How does a small protein grip a surface where oily side chains lie beside charges and a strand's polar backbone? This site on a protein-tyrosine-phosphatase from Pseudomonadota poses that problem: covering hydrocarbon pays, but stripping water from polar groups costs energy unless they find new partners.

Target sequence: MHSKIYWIETIANLRLAIMARPRAGDWLQDEISHWKESGVEIVVSLLESEEVSELELELEATFCRQNDIAFISFPIPDRGLPTDTQAALRLASTLTNTGKPVAIHCRAGIGRSSIMAAAVLITAGFTPEEALHAIQKARGLPIPDTDNQRNWVLELKS

Starting minibinder, 66 residues: QPLTEEEIYTKFFEFALKMANKYLPNATAEEVVKDPEFLKEVKDNGYTVEDFKEFVREYLGEEYLN

Predicted starting complex, target first:
Amino acid sequence: MHSKIYWIETIANLRLAIMARPRAGDWLQDEISHWKESGVEIVVSLLESEEVSELELELEATFCRQNDIAFISFPIPDRGLPTDTQAALRLASTLTNTGKPVAIHCRAGIGRSSIMAAAVLITAGFTPEEALHAIQKARGLPIPDTDNQRNWVLELKS
Amino acid sequence: QPLTEEEIYTKFFEFALKMANKYLPNATAEEVVKDPEFLKEVKDNGYTVEDFKEFVREYLGEEYLN
Repeated sequence: MHSKIYWIETIANLRLAIMARPRAGDWLQDEISHWKESGVEIVVSLLESEEVSELELELEATFCRQNDIAFISFPIPDRGLPTDTQAALRLASTLTNTGKPVAIHCRAGIGRSSIMAAAVLITAGFTPEEALHAIQKARGLPIPDTDNQRNWVLELKS
Repeated sequence: QPLTEEEIYTKFFEFALKMANKYLPNATAEEVVKDPEFLKEVKDNGYTVEDFKEFVREYLGEEYLN
């Protein structure tokens, strides 16, 4: 049994998913193997360093690289916003430009994951409203976590 | 045709991710930047060690720099 990967319906050549953090401990390598089998080539973790320790995910990056998955850490405060919007947009644009399948996770795959995925979709040409709609459809529940997060997405310019 | 600024940055990003996957499971970035094979690959692709260190700081975490 593996944690679910929520692939977002997008345009051709854009493969983007959100997900909850992987299960730790004895499950972690199997979770990451499943990501590779599902076509993930880049993982973006939005966890802060304290969350990585709390959740016992210190080996996630190493296991990703061992499975030929590129691993990126881009911490966003829980229930918060990117501290540097321009850095978030540059990462989003760059991820889109690689053309590689990307999966983004935070703790639950609802708040922070949704706003970062929305940034990727917006740099790829979605309106903010189209991005939020597509993400909510994939996740199957209301996203993101807070009004501030939603407003941050609505105010992005691509 | 010259590459756009975005294309140049994306090429560097992909290079840096590939180098991270190749070297970092076994070493810190500070150890990797002393490896002769690493140094040759960085130079041959037109980048610097400082370019790679900045990538590590921004996208992999400060802990990898020591």

Every structure and outcome here is a computed prediction, not a laboratory measurement. Each variant modifies the running best binder and is compared with it.

## Variant 1

Q: Binder Leu17 rests against target Ala70 and Ile72, while binder Leu60 grazes target Arg65, Phe71 and Ser73. Do p.Leu17Phe and p.Leu60Tyr together give better affinity?

A: No, predicted affinity is far poorer, with no reliable binding arrangement. The larger rings may crowd the target's strand, though neither can be blamed individually.

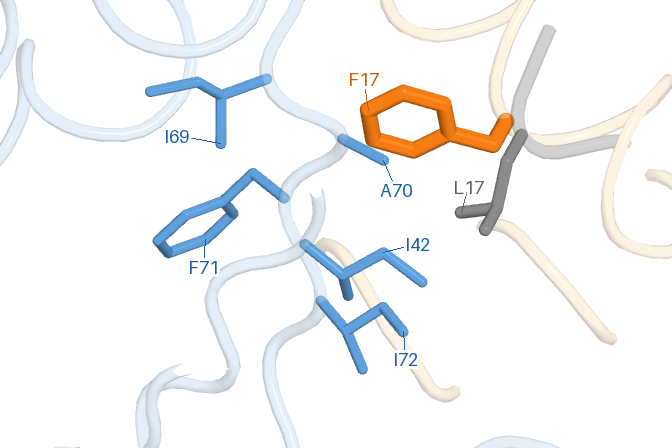
Here p.Leu17Phe is overlaid on the earlier pose near target Ala70 and Ile72, with the old side chain gray, the new orange and target residues blue. Here and below, any dashes link polar atoms that lie close in one sampled model; the text counts only contacts that most of the models share.

## Variant 2

Q: Binder Asn21 touches target Arg65 and hydrogen-bonds to the backbone of target Ile69. With p.Asn21Arg, would the binder hold on more firmly?

A: No, far less firmly, according to the prediction, and its placement becomes uncertain. Arginine probably overshoots the backbone partner while bringing positive charge near target Arg65.

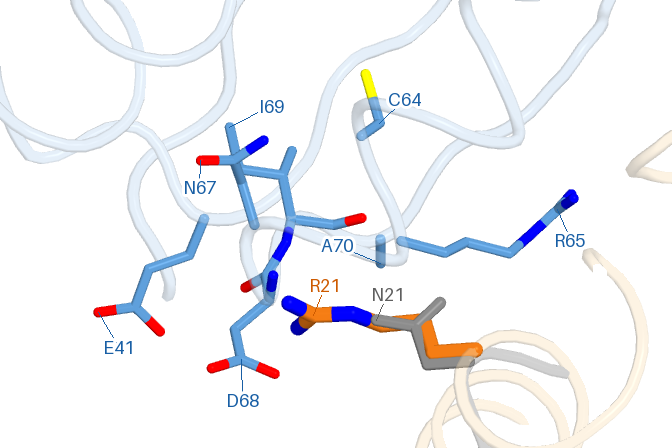
An overlay on the earlier pose shows p.Asn21Arg near target Arg65 and Ile69.

## Variant 3

Q: Binder Tyr59 lies against target Ile72 and Leu91, and its backbone hydrogen-bonds to that of target Ser73. Is p.Tyr59Val favorable or unfavorable?

A: Strongly unfavorable for predicted binding. No convincing complex emerges. Valine keeps the backbone groups but probably cannot cover the hydrophobic surface as the ring does.

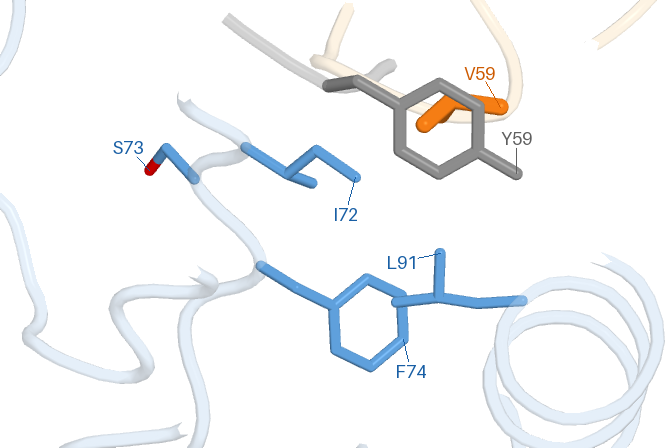
Here is p.Tyr59Val beside target Ile72, Ser73 and Leu91.

## Variant 4

Q: Binder Lys53, in helix 4, has no consistent target contact. Would the p.Lys53Leu variant bind more weakly or more strongly?

A: More strongly, the prediction says, so it becomes the running best. Leucine makes no steady contact either, leaving the gain unexplained by the interface.

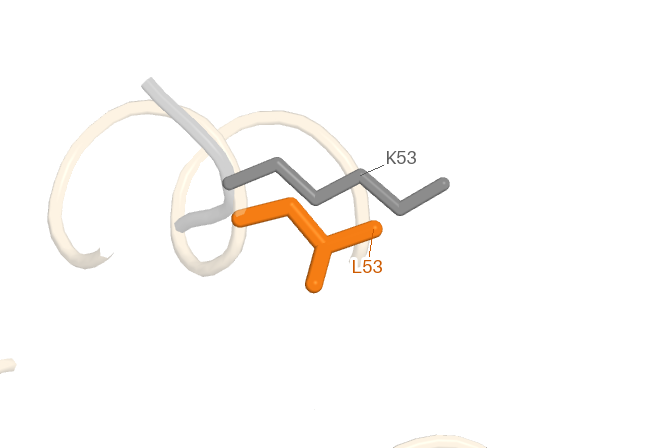
This view shows p.Lys53Leu, with no target residue nearby.

## Variant 5

Q: Binder Glu14 leans on target Thr98. Is the binder worse after p.Glu14Asp?

A: Yes, it is predicted to bind far worse, and cannot be placed reliably. Aspartate keeps the charge but is one carbon shorter, so lost reach or its poorer fit to helices may be responsible.

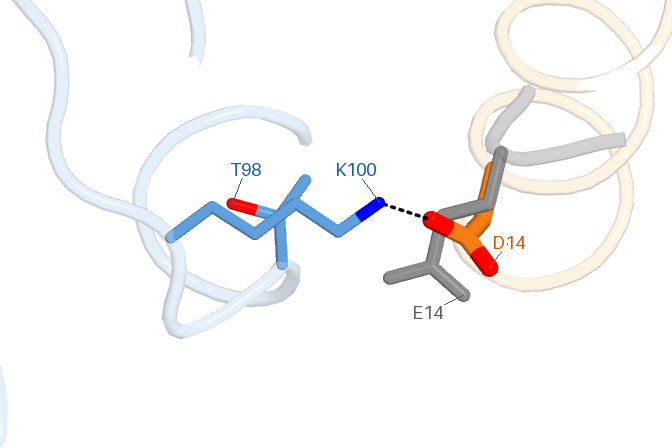
Target Thr98 and Lys100 appear beside p.Glu14Asp.

## Variant 6

Q: Consider p.Val32Ala in binder helix 2, where valine makes no lasting target contact. Does it raise, lower or preserve binding?

A: It raises predicted binding and is carried forward. Alanine also lacks steady contact, and binder Tyr64 loses its hydrogen bond to target Arg65. Neither observation explains the improvement.

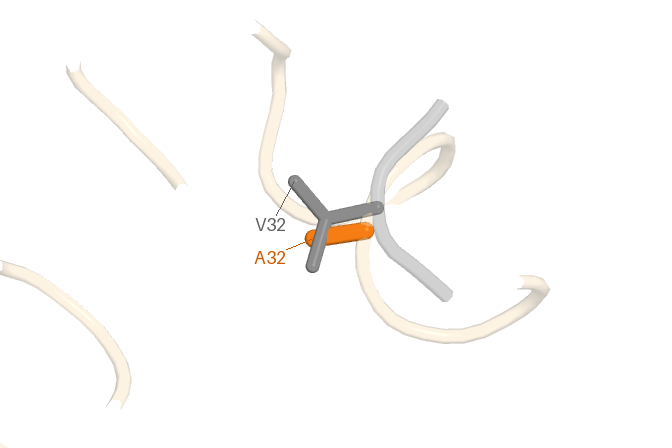
Here is p.Val32Ala, with no target residue close enough to draw.

## Variant 7

Q: Binder Asn21 still meets target Arg65 and the Ile69 backbone. Does p.Asn21Met give better affinity?

A: No, computed affinity is much poorer, without a dependable bound structure. Methionine is uncharged but cannot donate a side-chain hydrogen bond, suggesting that the amide itself matters.

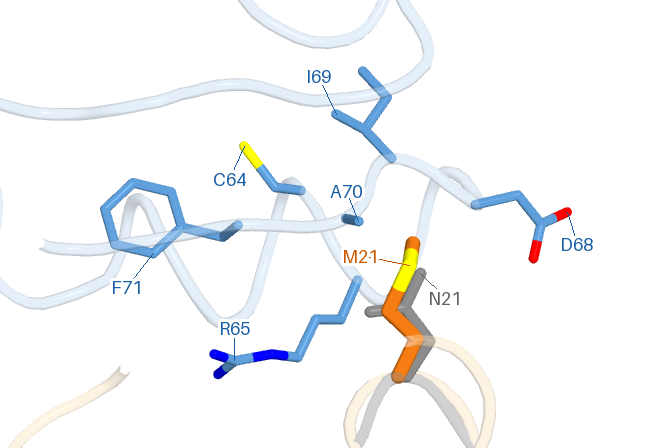
Laid onto the earlier pose, p.Asn21Met appears near target Arg65 and Ile69.

## Variant 8

Q: Binder Asp51 has no steady target partner, and binder Tyr64 now only brushes target Glu58, Ala61 and Arg65. With p.Asp51Gln and p.Tyr64Trp, would the binder hold more firmly?

A: Yes, a firmer hold is predicted, and both substitutions join the running best. Tryptophan settles against target Ala61 and Arg65, while glutamine finds no regular partner. Either the added packing or the removed charge could contribute.

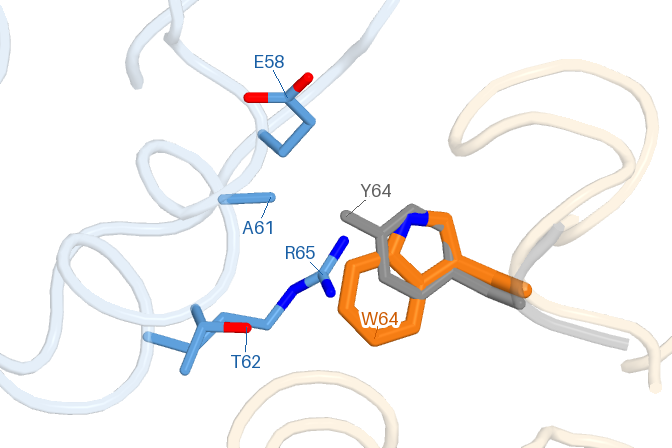
Here is p.Tyr64Trp beside target Ala61 and Arg65.

## Variant 9

Q: Binder Trp64 lies against target Ala61 and Arg65. Is p.Trp64Ala favorable or unfavorable?

A: Favorable for predicted binding, so alanine replaces tryptophan in the running best. It keeps no steady target contact. The ring therefore looks dispensable, although the contacts do not explain why removing it helps.

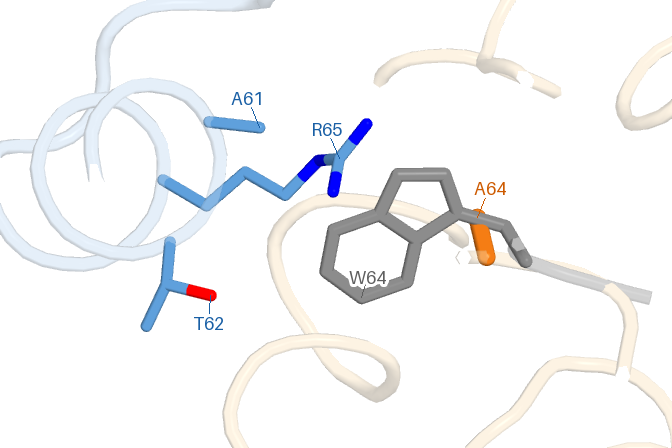
Target Ala61, Thr62 and Arg65 appear with p.Trp64Ala.

## Variant 10

Q: Binder Thr10 touches target Asn97 and Thr98, and binder Asn21 engages target Arg65 and Ile69. Would combining p.Thr10Tyr and p.Asn21Leu weaken or strengthen binding?

A: Much weaker binding is expected, with no trustworthy docked arrangement. Leucine resembles asparagine in size but lacks its hydrogen-bonding amide. That loss could suffice, so tyrosine's effect remains unknown.

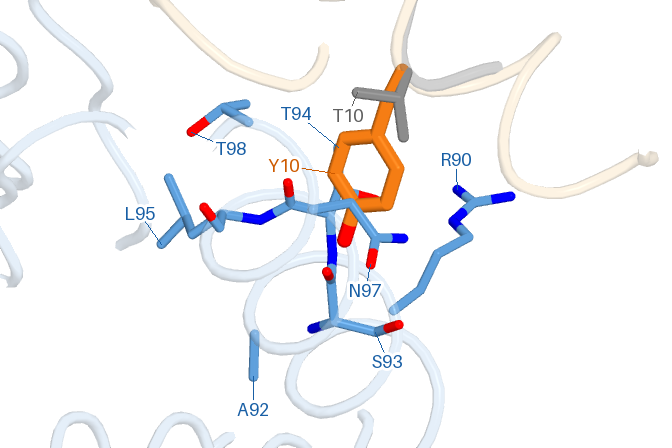
An overlay on the earlier pose shows p.Thr10Tyr near target Asn97 and Thr98.

## Variant 11

Q: Binder Tyr9 and Glu14 rest on target Thr94 and Thr98, respectively. Is the binder worse after p.Tyr9Ser and p.Glu14Leu?

A: No, predicted binding is about the same, and the running best stands. Serine loses the tyrosine's contact, while leucine reaches target Thr98 and Lys100. The effects might cancel, but position 14 apparently needs no negative charge.

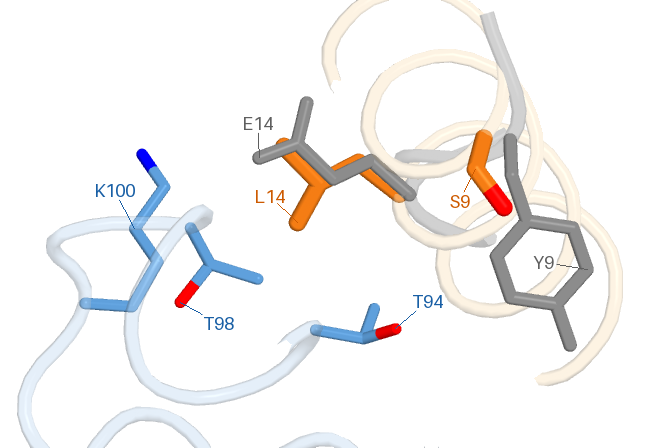
Both p.Tyr9Ser and p.Glu14Leu appear with target Thr94, Thr98 and Lys100.

## Variant 12

Q: Consider p.Thr10Ser, where the binder's threonine sits against target Asn97 and Thr98. Does it raise, lower or preserve binding?

A: It lowers predicted binding. Serine hydrogen-bonds to target Asn97 but gives up the packing, suggesting that threonine's methyl group is worth more than this new bond.

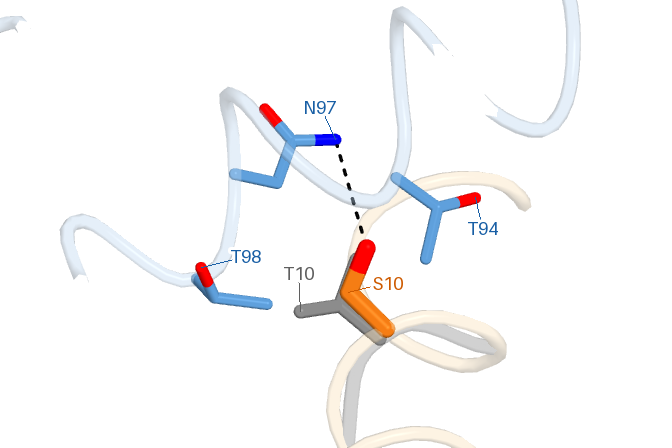
Here is p.Thr10Ser beside target Asn97 and Thr98.

## Variant 13

Q: Binder Val42, in helix 3, has no persistent target contact. Does p.Val42Leu give better affinity?

A: No, computed affinity is about equal, and valine stays. Leucine likewise lacks steady contact, and the binder probably accommodates this conservative change.

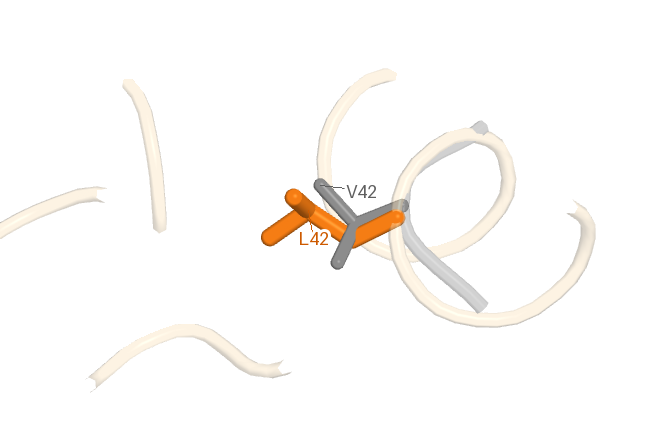
This view shows p.Val42Leu, with no target residue nearby.

## Variant 14

Q: Binder Ala20 skims target Arg65, while binder Tyr59 engages target Ile72, Ser73 and Leu91. With p.Ala20Glu and p.Tyr59Leu, would the binder hold more firmly?

A: No, the predicted hold is far weaker, and no clear binding mode remains. As with valine, losing the ring at position 59 is a plausible cause, though glutamate may contribute.

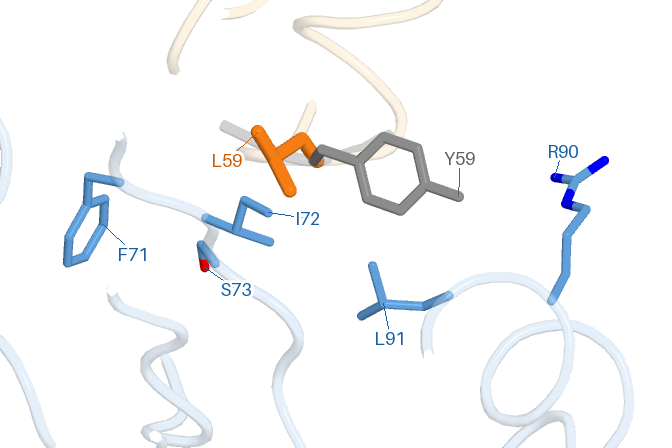
Laid onto the earlier pose, p.Tyr59Leu appears near target Ile72 and Leu91.

## Variant 15

Q: Binder Gly61, in a loop, lightly touches target Ser73. Is p.Gly61Phe favorable or unfavorable?

A: Unfavorable for predicted binding. Phenylalanine does reach target Pro75, and binder Glu63 gains a salt bridge to target Arg65. Those gains may be outweighed by strain in a loop suited to flexible glycine.

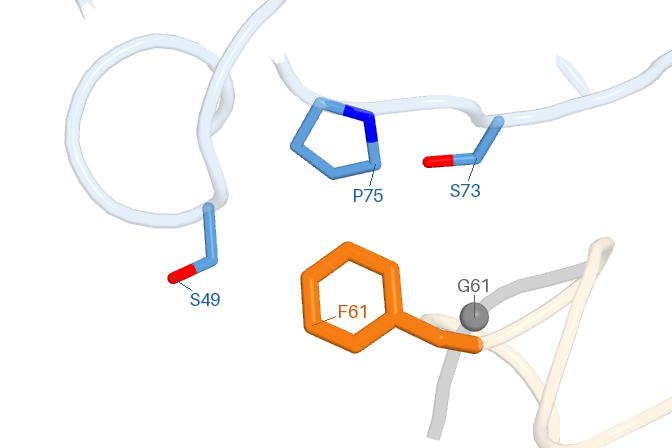
Target Ser49, Ser73 and Pro75 appear with p.Gly61Phe.

## Variant 16

Q: Binder Asn21 sits against target Arg65, bonded to the Ile69 backbone. Would the p.Asn21Tyr variant bind more weakly or more strongly?

A: Far more weakly, the prediction suggests, with no credible placement. Tyrosine can donate a hydrogen bond, but its ring probably puts the donor too far out.

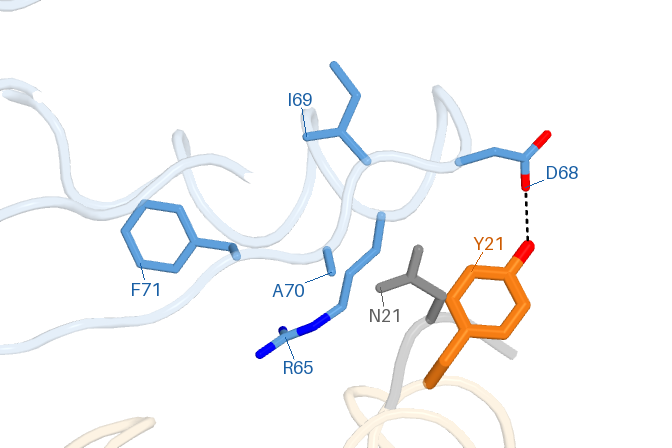
An overlay on the earlier pose shows p.Asn21Tyr near target Arg65 and Ile69.

## What this target wants

Variant 9 is the overall best, with far better predicted binding than the start. It carries p.Val32Ala, p.Asp51Gln, p.Lys53Leu and p.Tyr64Ala.

Final sequence: QPLTEEEIYTKFFEFALKMANKYLPNATAEEAVKDPEFLKEVKDNGYTVEQFLEFVREYLGEEALN

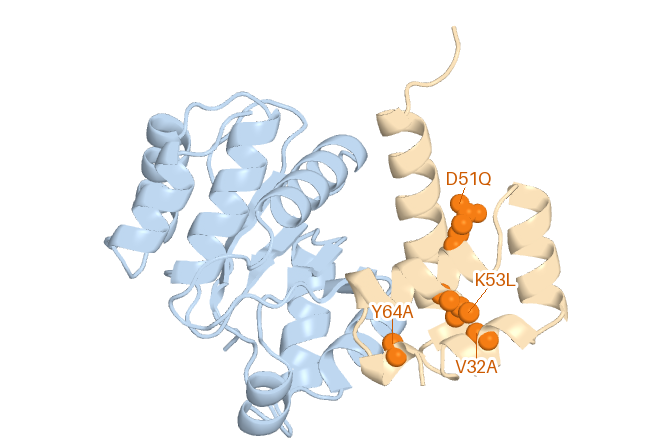
The final complex shows the target in pale blue, the binder in pale orange and the changed side chains as orange spheres.

The predictions favor a hydrophobic center. Binder Phe13, never varied, lies against target Ile72, Leu91, Thr94, Leu95 and Thr98. Beside it, they favor leucine at binder position 17 and tyrosine at 59, whose backbone pairs with target Ser73.

Around that center, they favor binder Asn21 for its short amide bonded to the target backbone, Thr10 for its packing, and a side chain at 14 that reaches target Thr98. In the final model, binder Leu24 and Pro25 also meet target Arg65, and binder Glu58 forms a salt bridge with target Arg90.

The predictions argue against replacing binder Asn21, shortening residues 10, 14 or 59 to serine, aspartate or valine respectively, and adding rings at 61 or at 17 and 60 together. They favor preserving the main contacts and varying the surrounding scaffold, since none of the retained substitutions steadily touches the target.